# Fitting a Minibinder to Thiamine-Phosphate Synthase

A surface that mixes exposed hydrophobic side chains with acidic and basic ones poses a chemical problem: a binder must cover the former without stranding the latter away from water or a partner. Bacterial thiamine-phosphate synthase presented such a surface to a 94-residue minibinder. All structures and binding effects described here were computed rather than measured.

Target sequence: MQFDLTLYLITDDGYLEGRDWLKAIEDAIKGGVTIVQYRSKGSSKTNREMYEELLQLRELTKRYNIPLIVNDRIDLALAVDADGVHIGQDDLPAEVVRKILGKEKIIGISTHSIEEVKEANNLPVDYIAFGSIFRTPTKEKPIVVGTELLKEAKKVAKKPLVAIGGIMPYNVDEVIKAGADGVAVISAILGFQDTFKSAESMKRAIERTRRELRFLNL

Starting binder sequence: GGEELLAAMRELQGFDFRDQAYVDALLAEMKAALKAEERGELTADELERLYRLFRDVIAAYEAEEEPADPLDPYTIYQYANYFIDAYREFLRQQ

In silico complex, binder last:
Amino acid sequence: MQFDLTLYLITDDGYLEGRDWLKAIEDAIKGGVTIVQYRSKGSSKTNREMYEELLQLRELTKRYNIPLIVNDRIDLALAVDADGVHIGQDDLPAEVVRKILGKEKIIGISTHSIEEVKEANNLPVDYIAFGSIFRTPTKEKPIVVGTELLKEAKKVAKKPLVAIGGIMPYNVDEVIKAGADGVAVISAILGFQDTFKSAESMKRAIERTRRELRFLNL
Amino acid sequence: GGEELLAAMRELQGFDFRDQAYVDALLAEMKAALKAEERGELTADELERLYRLFRDVIAAYEAEEEPADPLDPYTIYQYANYFIDAYREFLRQQ
């Protein structure tokens, strides 16, 4: 399956709390989001609740022809026929996930070092996420790697590489110039009420930078 | 440095969001300030003084009803909020 990592929205229970969450995501898609990950890390939702939310999100993403990726939960991804999953370094091994999902589903994997990127090249995954690039408000992120290490990661990566962590309209130019194939964001879009304009702001910054690089033959 | 950013921001206190040349200059200086903060290049005094200027941008943006490009005023609003949040976090860490 072909997929576009340009503007990768990741859902967050906190930023969506108390909102019309499906409309917020729909508006972000209209603003330029190219791929969506459902991510729910809180203990406040039951498996039934997550399944019901995923059914709604699946219908929405199908309407817009946007791939739907499920974080961690292979069982929920199968239950709603999502387009793929995203796994971390402590989740099931990628080979096992590929065996469960088959050849056609998208598998992405988180990496936090050059060594992990090199290892991911030899895994049956379709894309590599690398981060955190910048300082982020979450305390769960371990290390800020920066754009210089992102450049190195892109040079050694043999698969599409999406950058993540603290990426905003004002700094995304550095990320694209470092060679990222796309950017994954949470707060840059969901941290504002108008998610259409927030997505549009990110998309415009990305496209302007890509245009500049093409003009300079870089 | 930070004193150059402060000087530039002070010259941009007209808040004419319908003038594209003004908006472009303001966005460039706000972006530079945000990057300097992210890189740890600003002193505590410079952070506080820029914070006050960015608050003035928020107040001016909220008063503006007829933007030249509706995305540009929104981008200014986002940049101002990013800096305000960064300064509040700096204060918590003191």

Binder helix 2 lay against target F134, R135, Y170, D173 and E174, while helix 4 ran from target M168, P169 and F192 to R204. Each candidate was made from, and compared with, the best design so far, called the baseline.

## The helix 2 edge and the helix 4 face

The first candidate carried E38->Q in helix 2. The glutamate had packed against target F134 and hydrogen-bonded to Y170 and N171, close to the like charge of E174. The variant showed essentially unchanged predicted binding and was set aside. Glutamine kept the target F134 and Y170 contacts but lost N171, so relief from repulsion may have been offset by the missing hydrogen bond.

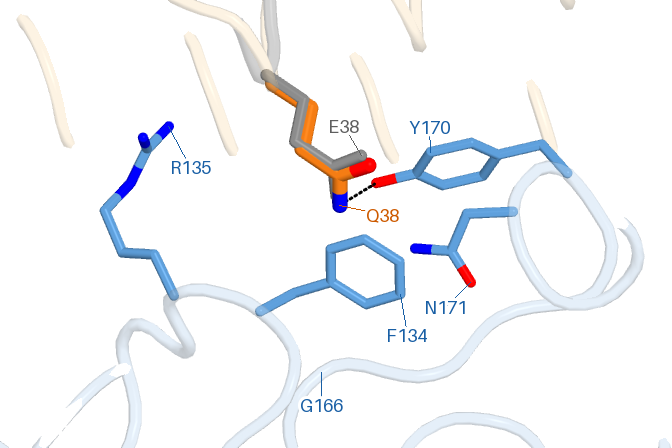
Binder E38->Q near target F134, R135, Y170 and N171, with the old side chain gray, the new one orange and target residues blue. Throughout, dashed lines are the polar contacts of just the one model drawn; only those that persist from model to model count as bonds in the text.

In helix 4, N81->S shortened a residue that only grazed target F192. The prediction was no real change, and the baseline stood. Serine packed against the ring, apparently too modest a contact to matter.

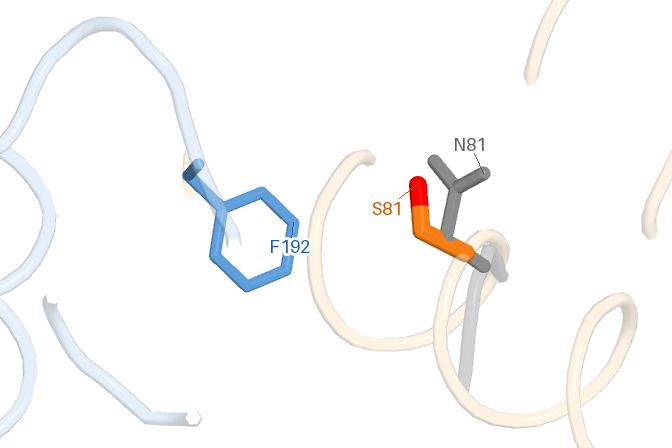
Binder N81->S beside target F192.

Next came Y82->F, at a helix 4 ring resting on target M168, P169, Y170 and F192. This binder was predicted to bind more strongly and became the baseline. Phenylalanine kept the same neighbors. The tyrosine hydroxyl had made no hydrogen bond to the target, so its removal probably avoided the cost of burying a polar group in a hydrophobic patch.

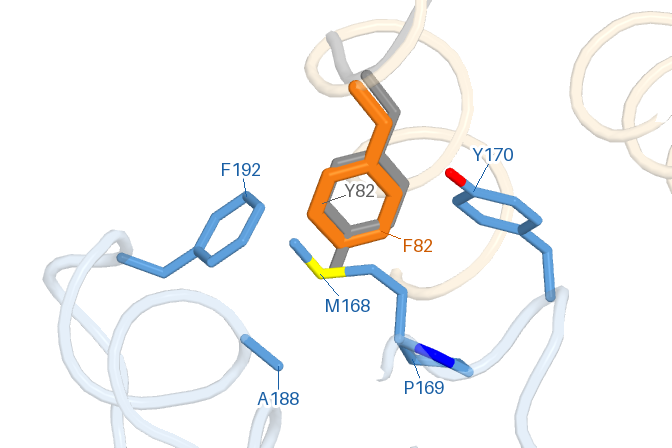
Binder Y82->F among target M168, P169, Y170, A188 and F192.

L71->A trimmed a helix 4 leucine that lay against target E200, S201 and R204. The mutation impaired predicted binding and was dropped. Alanine reached only target R204, and binder Y74 lost its hydrogen bond to target S198. Leucine's length probably let it cover the hydrocarbon stems of these polar residues.

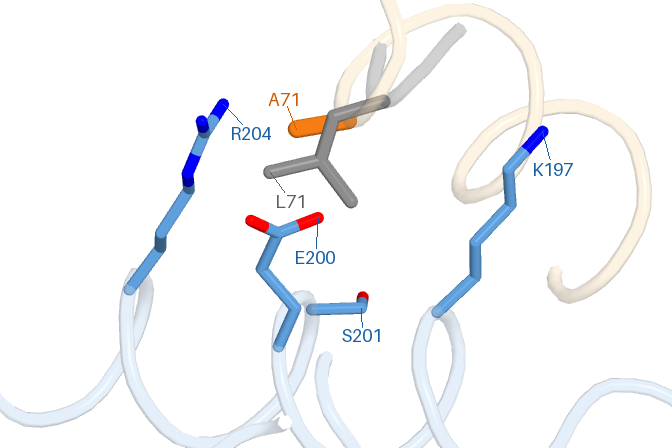
Binder L71->A near target K197, E200, S201 and R204.

## The polar rim and the aromatic center

E37->Q/E38->L/Y79->I altered both helices. Binder E37 had formed a salt bridge with target R135, E38 had hydrogen-bonded to R135 and N171, and Y79 had packed on P169 and Y170. The variant showed greatly reduced predicted binding and was discarded. No reliable bound arrangement emerged, so new contacts could not be assigned. Losing two acids and an aromatic ring together may have removed too much support.

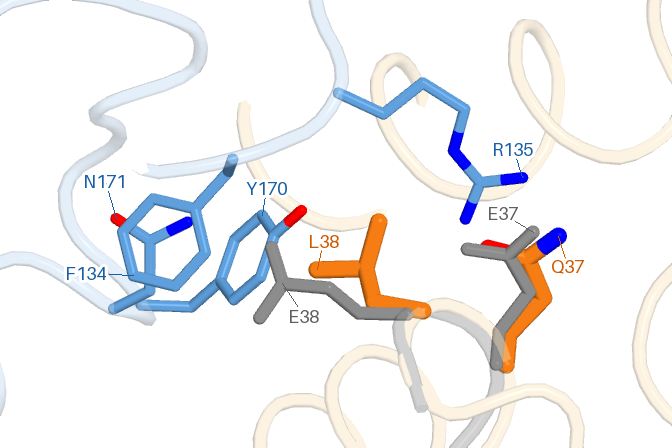
Binder E38->L/E37->Q near target F134, R135, Y170 and N171, with the variant superimposed on the earlier design's pose.

Q13->M/Y74->F/F82->Y changed a loop residue with no steady target contact, a helix 4 tyrosine hydrogen-bonded to target S198 and the D194 backbone, and the ring on the hydrophobic patch. The prediction was a regression, so the baseline remained. Binder M13 made no steady contact, F74 packed on target F192, K197 and S198 without hydrogen bonds, and binder Q78 lost its bond to S198. Binder Y82 kept the same neighbors, but its restored hydroxyl was a plausible culprit given the earlier single mutation.

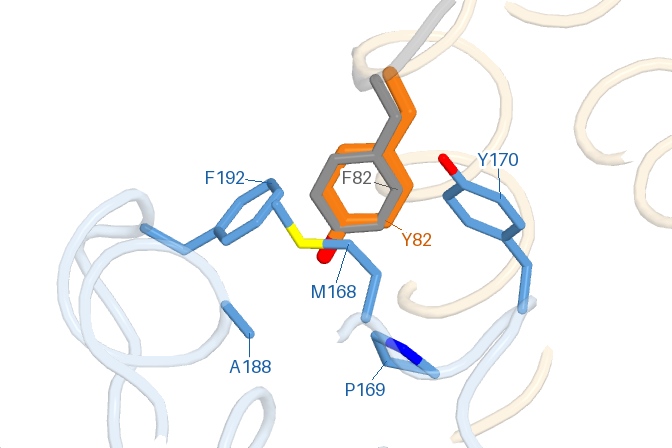
Binder F82->Y among target M168, P169, Y170, A188 and F192.

Y74->F/T75->I/N81->S lay wholly in helix 4. Binder Y74 had bonded to target D194 and S198, T75 had hydrogen-bonded to S201, and N81 now packed on F192. This binder was predicted to bind more strongly, and all three mutations were carried forward. Binder F74 packed on target F192, D194, K197 and S198, I75 brushed S201 and R204, and S81 stayed on F192, while Y79 lost contact with P169. Trading hydroxyls for nonpolar surface may have lowered the cost of shedding water, although no single mutation could be credited.

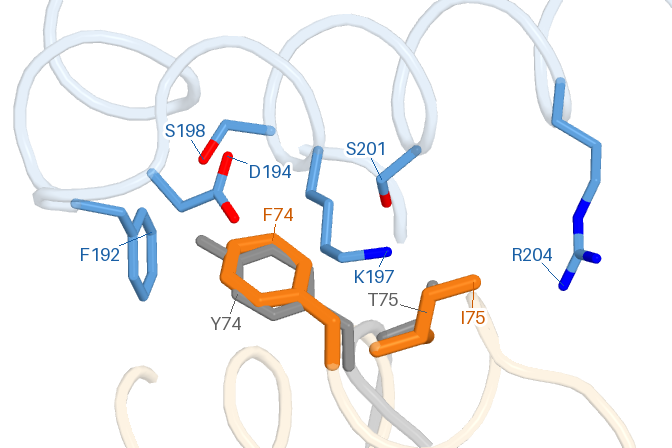
Binder Y74->F/T75->I near target F192, D194, K197, S198, S201 and R204.

K31->H/R39->K/L71->F replaced the helix 2 salt-bridge partners of target D173 and E174, along with the leucine on target E200 and R204. Together the mutations severely impaired predicted binding and were rejected. The binder shifted position. Its H31 bonded to the target Y170 backbone instead of pairing with D173, K39 had no steady partner, and F71 only skimmed R204. The salt bridge from binder D72 to target R204 also vanished, suggesting that both helices had lost their footing.

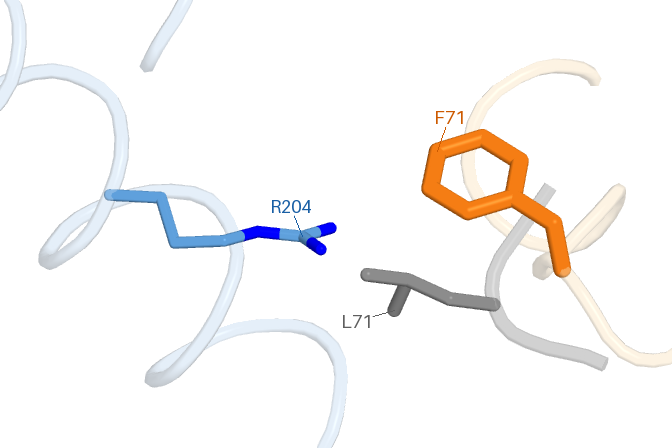
Binder L71->F beside target R204, with the earlier binder superimposed on the variant's pose.

## The loop before helix 4 and the surrounding charges

P70->S replaced a loop proline in marginal contact with target K197. The variant showed improved predicted binding and became the baseline. Serine's contact was just as slight, so the interface offered no explanation. A freer backbone may have helped seat helix 4.

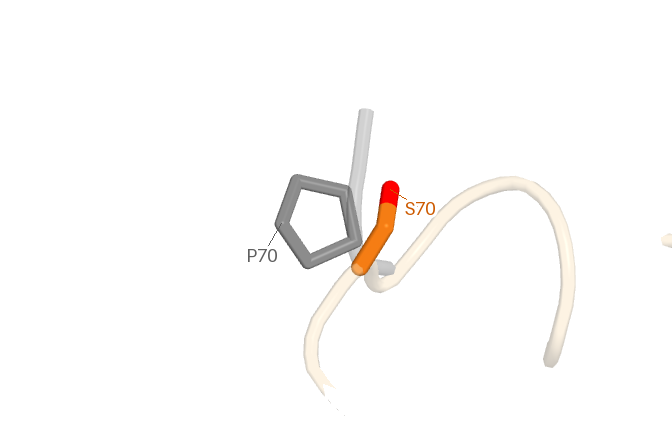
Binder P70->S, with no target residue close enough to be drawn.

E38->R/P67->E/Q78->E changed three charges. Binder E38 had contacted target F134, R135 and N171, loop residue P67 had no steady partner, and Q78 in helix 4 had packed on F192 and bonded to S201. The prediction was a step backward, and the candidate was dropped. Binder R38 and E67 gained salt bridges to target E174 and K197, respectively, and E78 kept the glutamine's contacts. However, the bonds to target R135 and N171 disappeared, as did packing on D194 by binder F74 and on S201 by I75. The new ion pairs apparently did not repay these losses or the cost of a charge beside target F192.

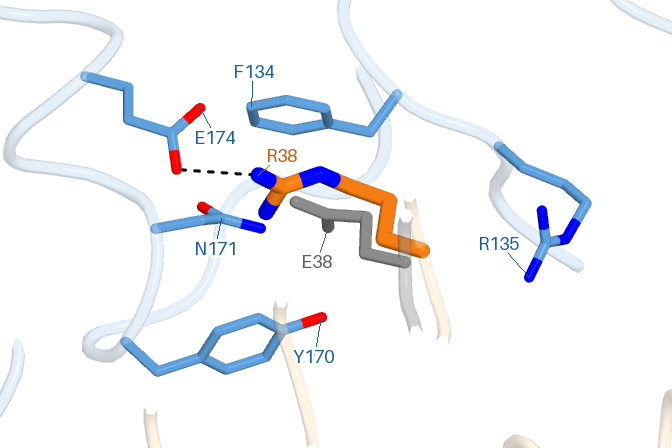
Binder E38->R near target F134, R135, Y170, N171 and E174.

L34->M/E37->R/D69->E changed a helix 2 leucine on target Y170, the partner of target R135, and a loop residue by then lacking steady contact. This binder was predicted to bind more weakly and was not kept. Binder M34 still packed on target Y170, while R37 and E69 had no steady partners, and E38 lost its backbone hydrogen bond to target R135. Reversing the charge opposite that arginine was the likeliest cause, though it was not tested alone.

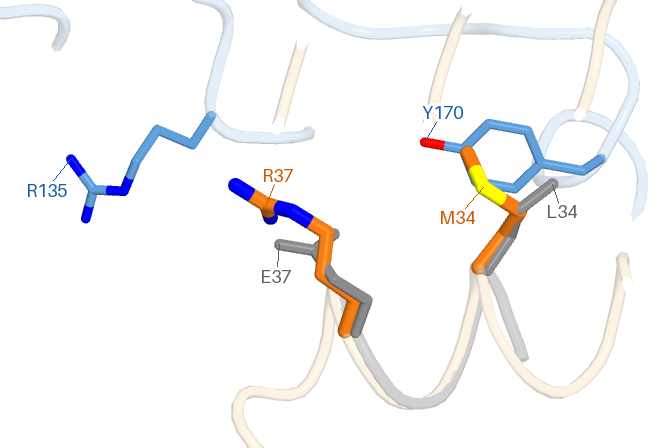
Binder L34->M/E37->R near target R135 and Y170.

R39->K, this time alone, shortened the helix 2 residue paired with target E174. It had little effect on predicted binding, and arginine was retained. Lysine scarcely reached target E174, and binder E38 lost its backbone bond to target R135. The salt bridge thus seemed dispensable, pointing to K31->H or L71->F as the source of the earlier large loss.

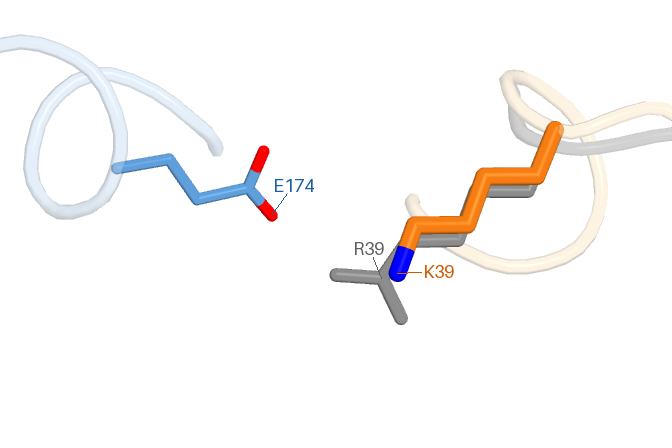
Binder R39->K beside target E174.

E37->D/F74->W/Q78->R shortened the partner of target R135 and enlarged two residues packed on target F192. The variant showed sharply reduced predicted binding and was discarded. No dependable pose was obtained. Crowding around target F192 was a possible cause, but no contacts were available to confirm it.

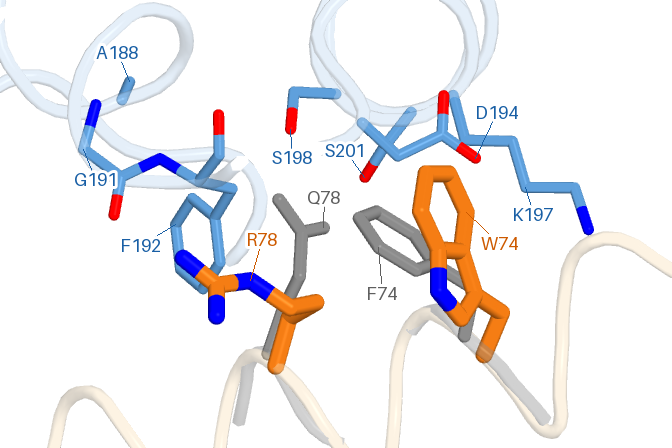
Binder F74->W/Q78->R near target F192, D194, K197, S198 and S201, with the variant superimposed on the earlier design's pose.

P67->A/S70->E/I75->A changed a loop proline without steady contact, the serine grazing target K197, and the isoleucine now packed on target S201. The prediction was a large regression, leaving the baseline in place. None of the new residues held a target contact, and binder L71 lost its packing on target K197, E200 and R204. The smaller side chain or the altered loop may have unseated the start of helix 4.

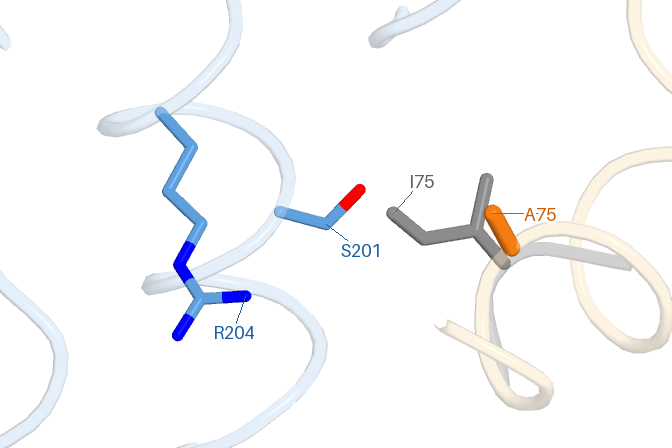
Binder I75->A near target S201 and R204.

A68->F enlarged a loop residue that had no steady target contact. This binder was predicted to bind more strongly, and the mutation was kept. Phenylalanine made no steady contact either, leaving the gain unexplained, although an effect on loop shape was conceivable.

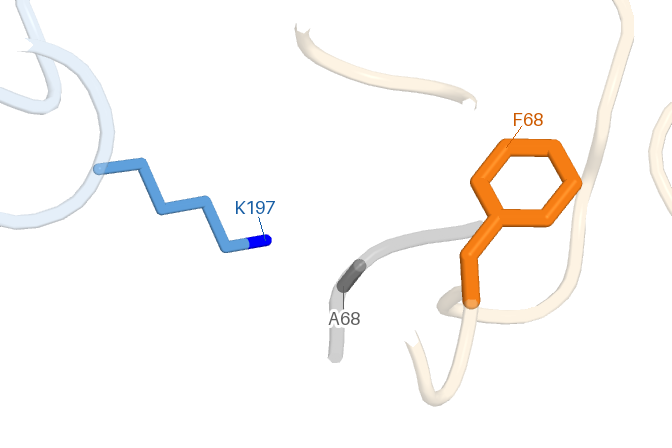
Binder A68->F near target K197.

## The assembled interface

The best design carried A68->F/P70->S/Y74->F/T75->I/N81->S/Y82->F. It had a confidently modelled interface and was predicted to bind far better than the starting binder.

Final binder sequence: GGEELLAAMRELQGFDFRDQAYVDALLAEMKAALKAEERGELTADELERLYRLFRDVIAAYEAEEEPFDSLDPFIIYQYASFFIDAYREFLRQQ

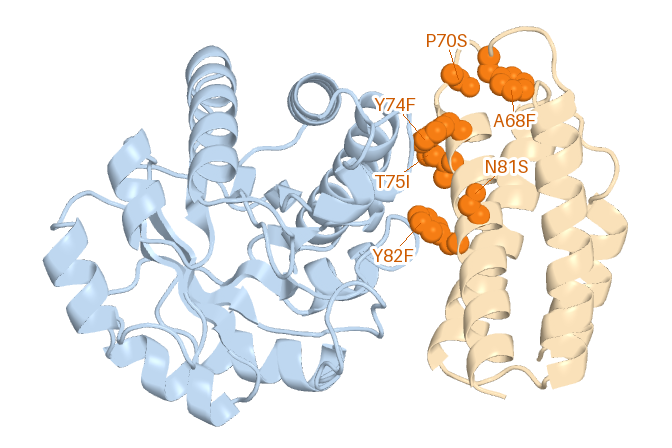
The final complex, with the target pale blue, the binder pale orange and side chains differing from the start as orange spheres.

## What the target wants

The predictions favored a nonpolar center on binder helix 4: phenylalanine rather than tyrosine at 82, against target M168, P169, Y170 and F192, and leucine rather than alanine at 71, against K197, E200 and R204. Binder F74 and I75 were favored as part of a combination, alongside the retained Y77, Y79 and neutral Q78. In the preceding loop, S70 and F68 helped without clear contacts.

Around this center, the favored designs kept complementary charges: binder E37 opposite target R135, K31 and K35 opposite D173 and E174, and D72 opposite R204. Binder positions 38, 39 and 81 tolerated the conservative mutations tried singly.

The predictions argued against shrinking binder L71 or returning a hydroxyl to position 82. Less certainly, because these mutations came in groups, they disfavored altering binder E37, shrinking I75, enlarging F74 or L71, and charging Q78. Extra salt bridges did not ensure better predicted binding when existing packing and hydrogen bonds were lost.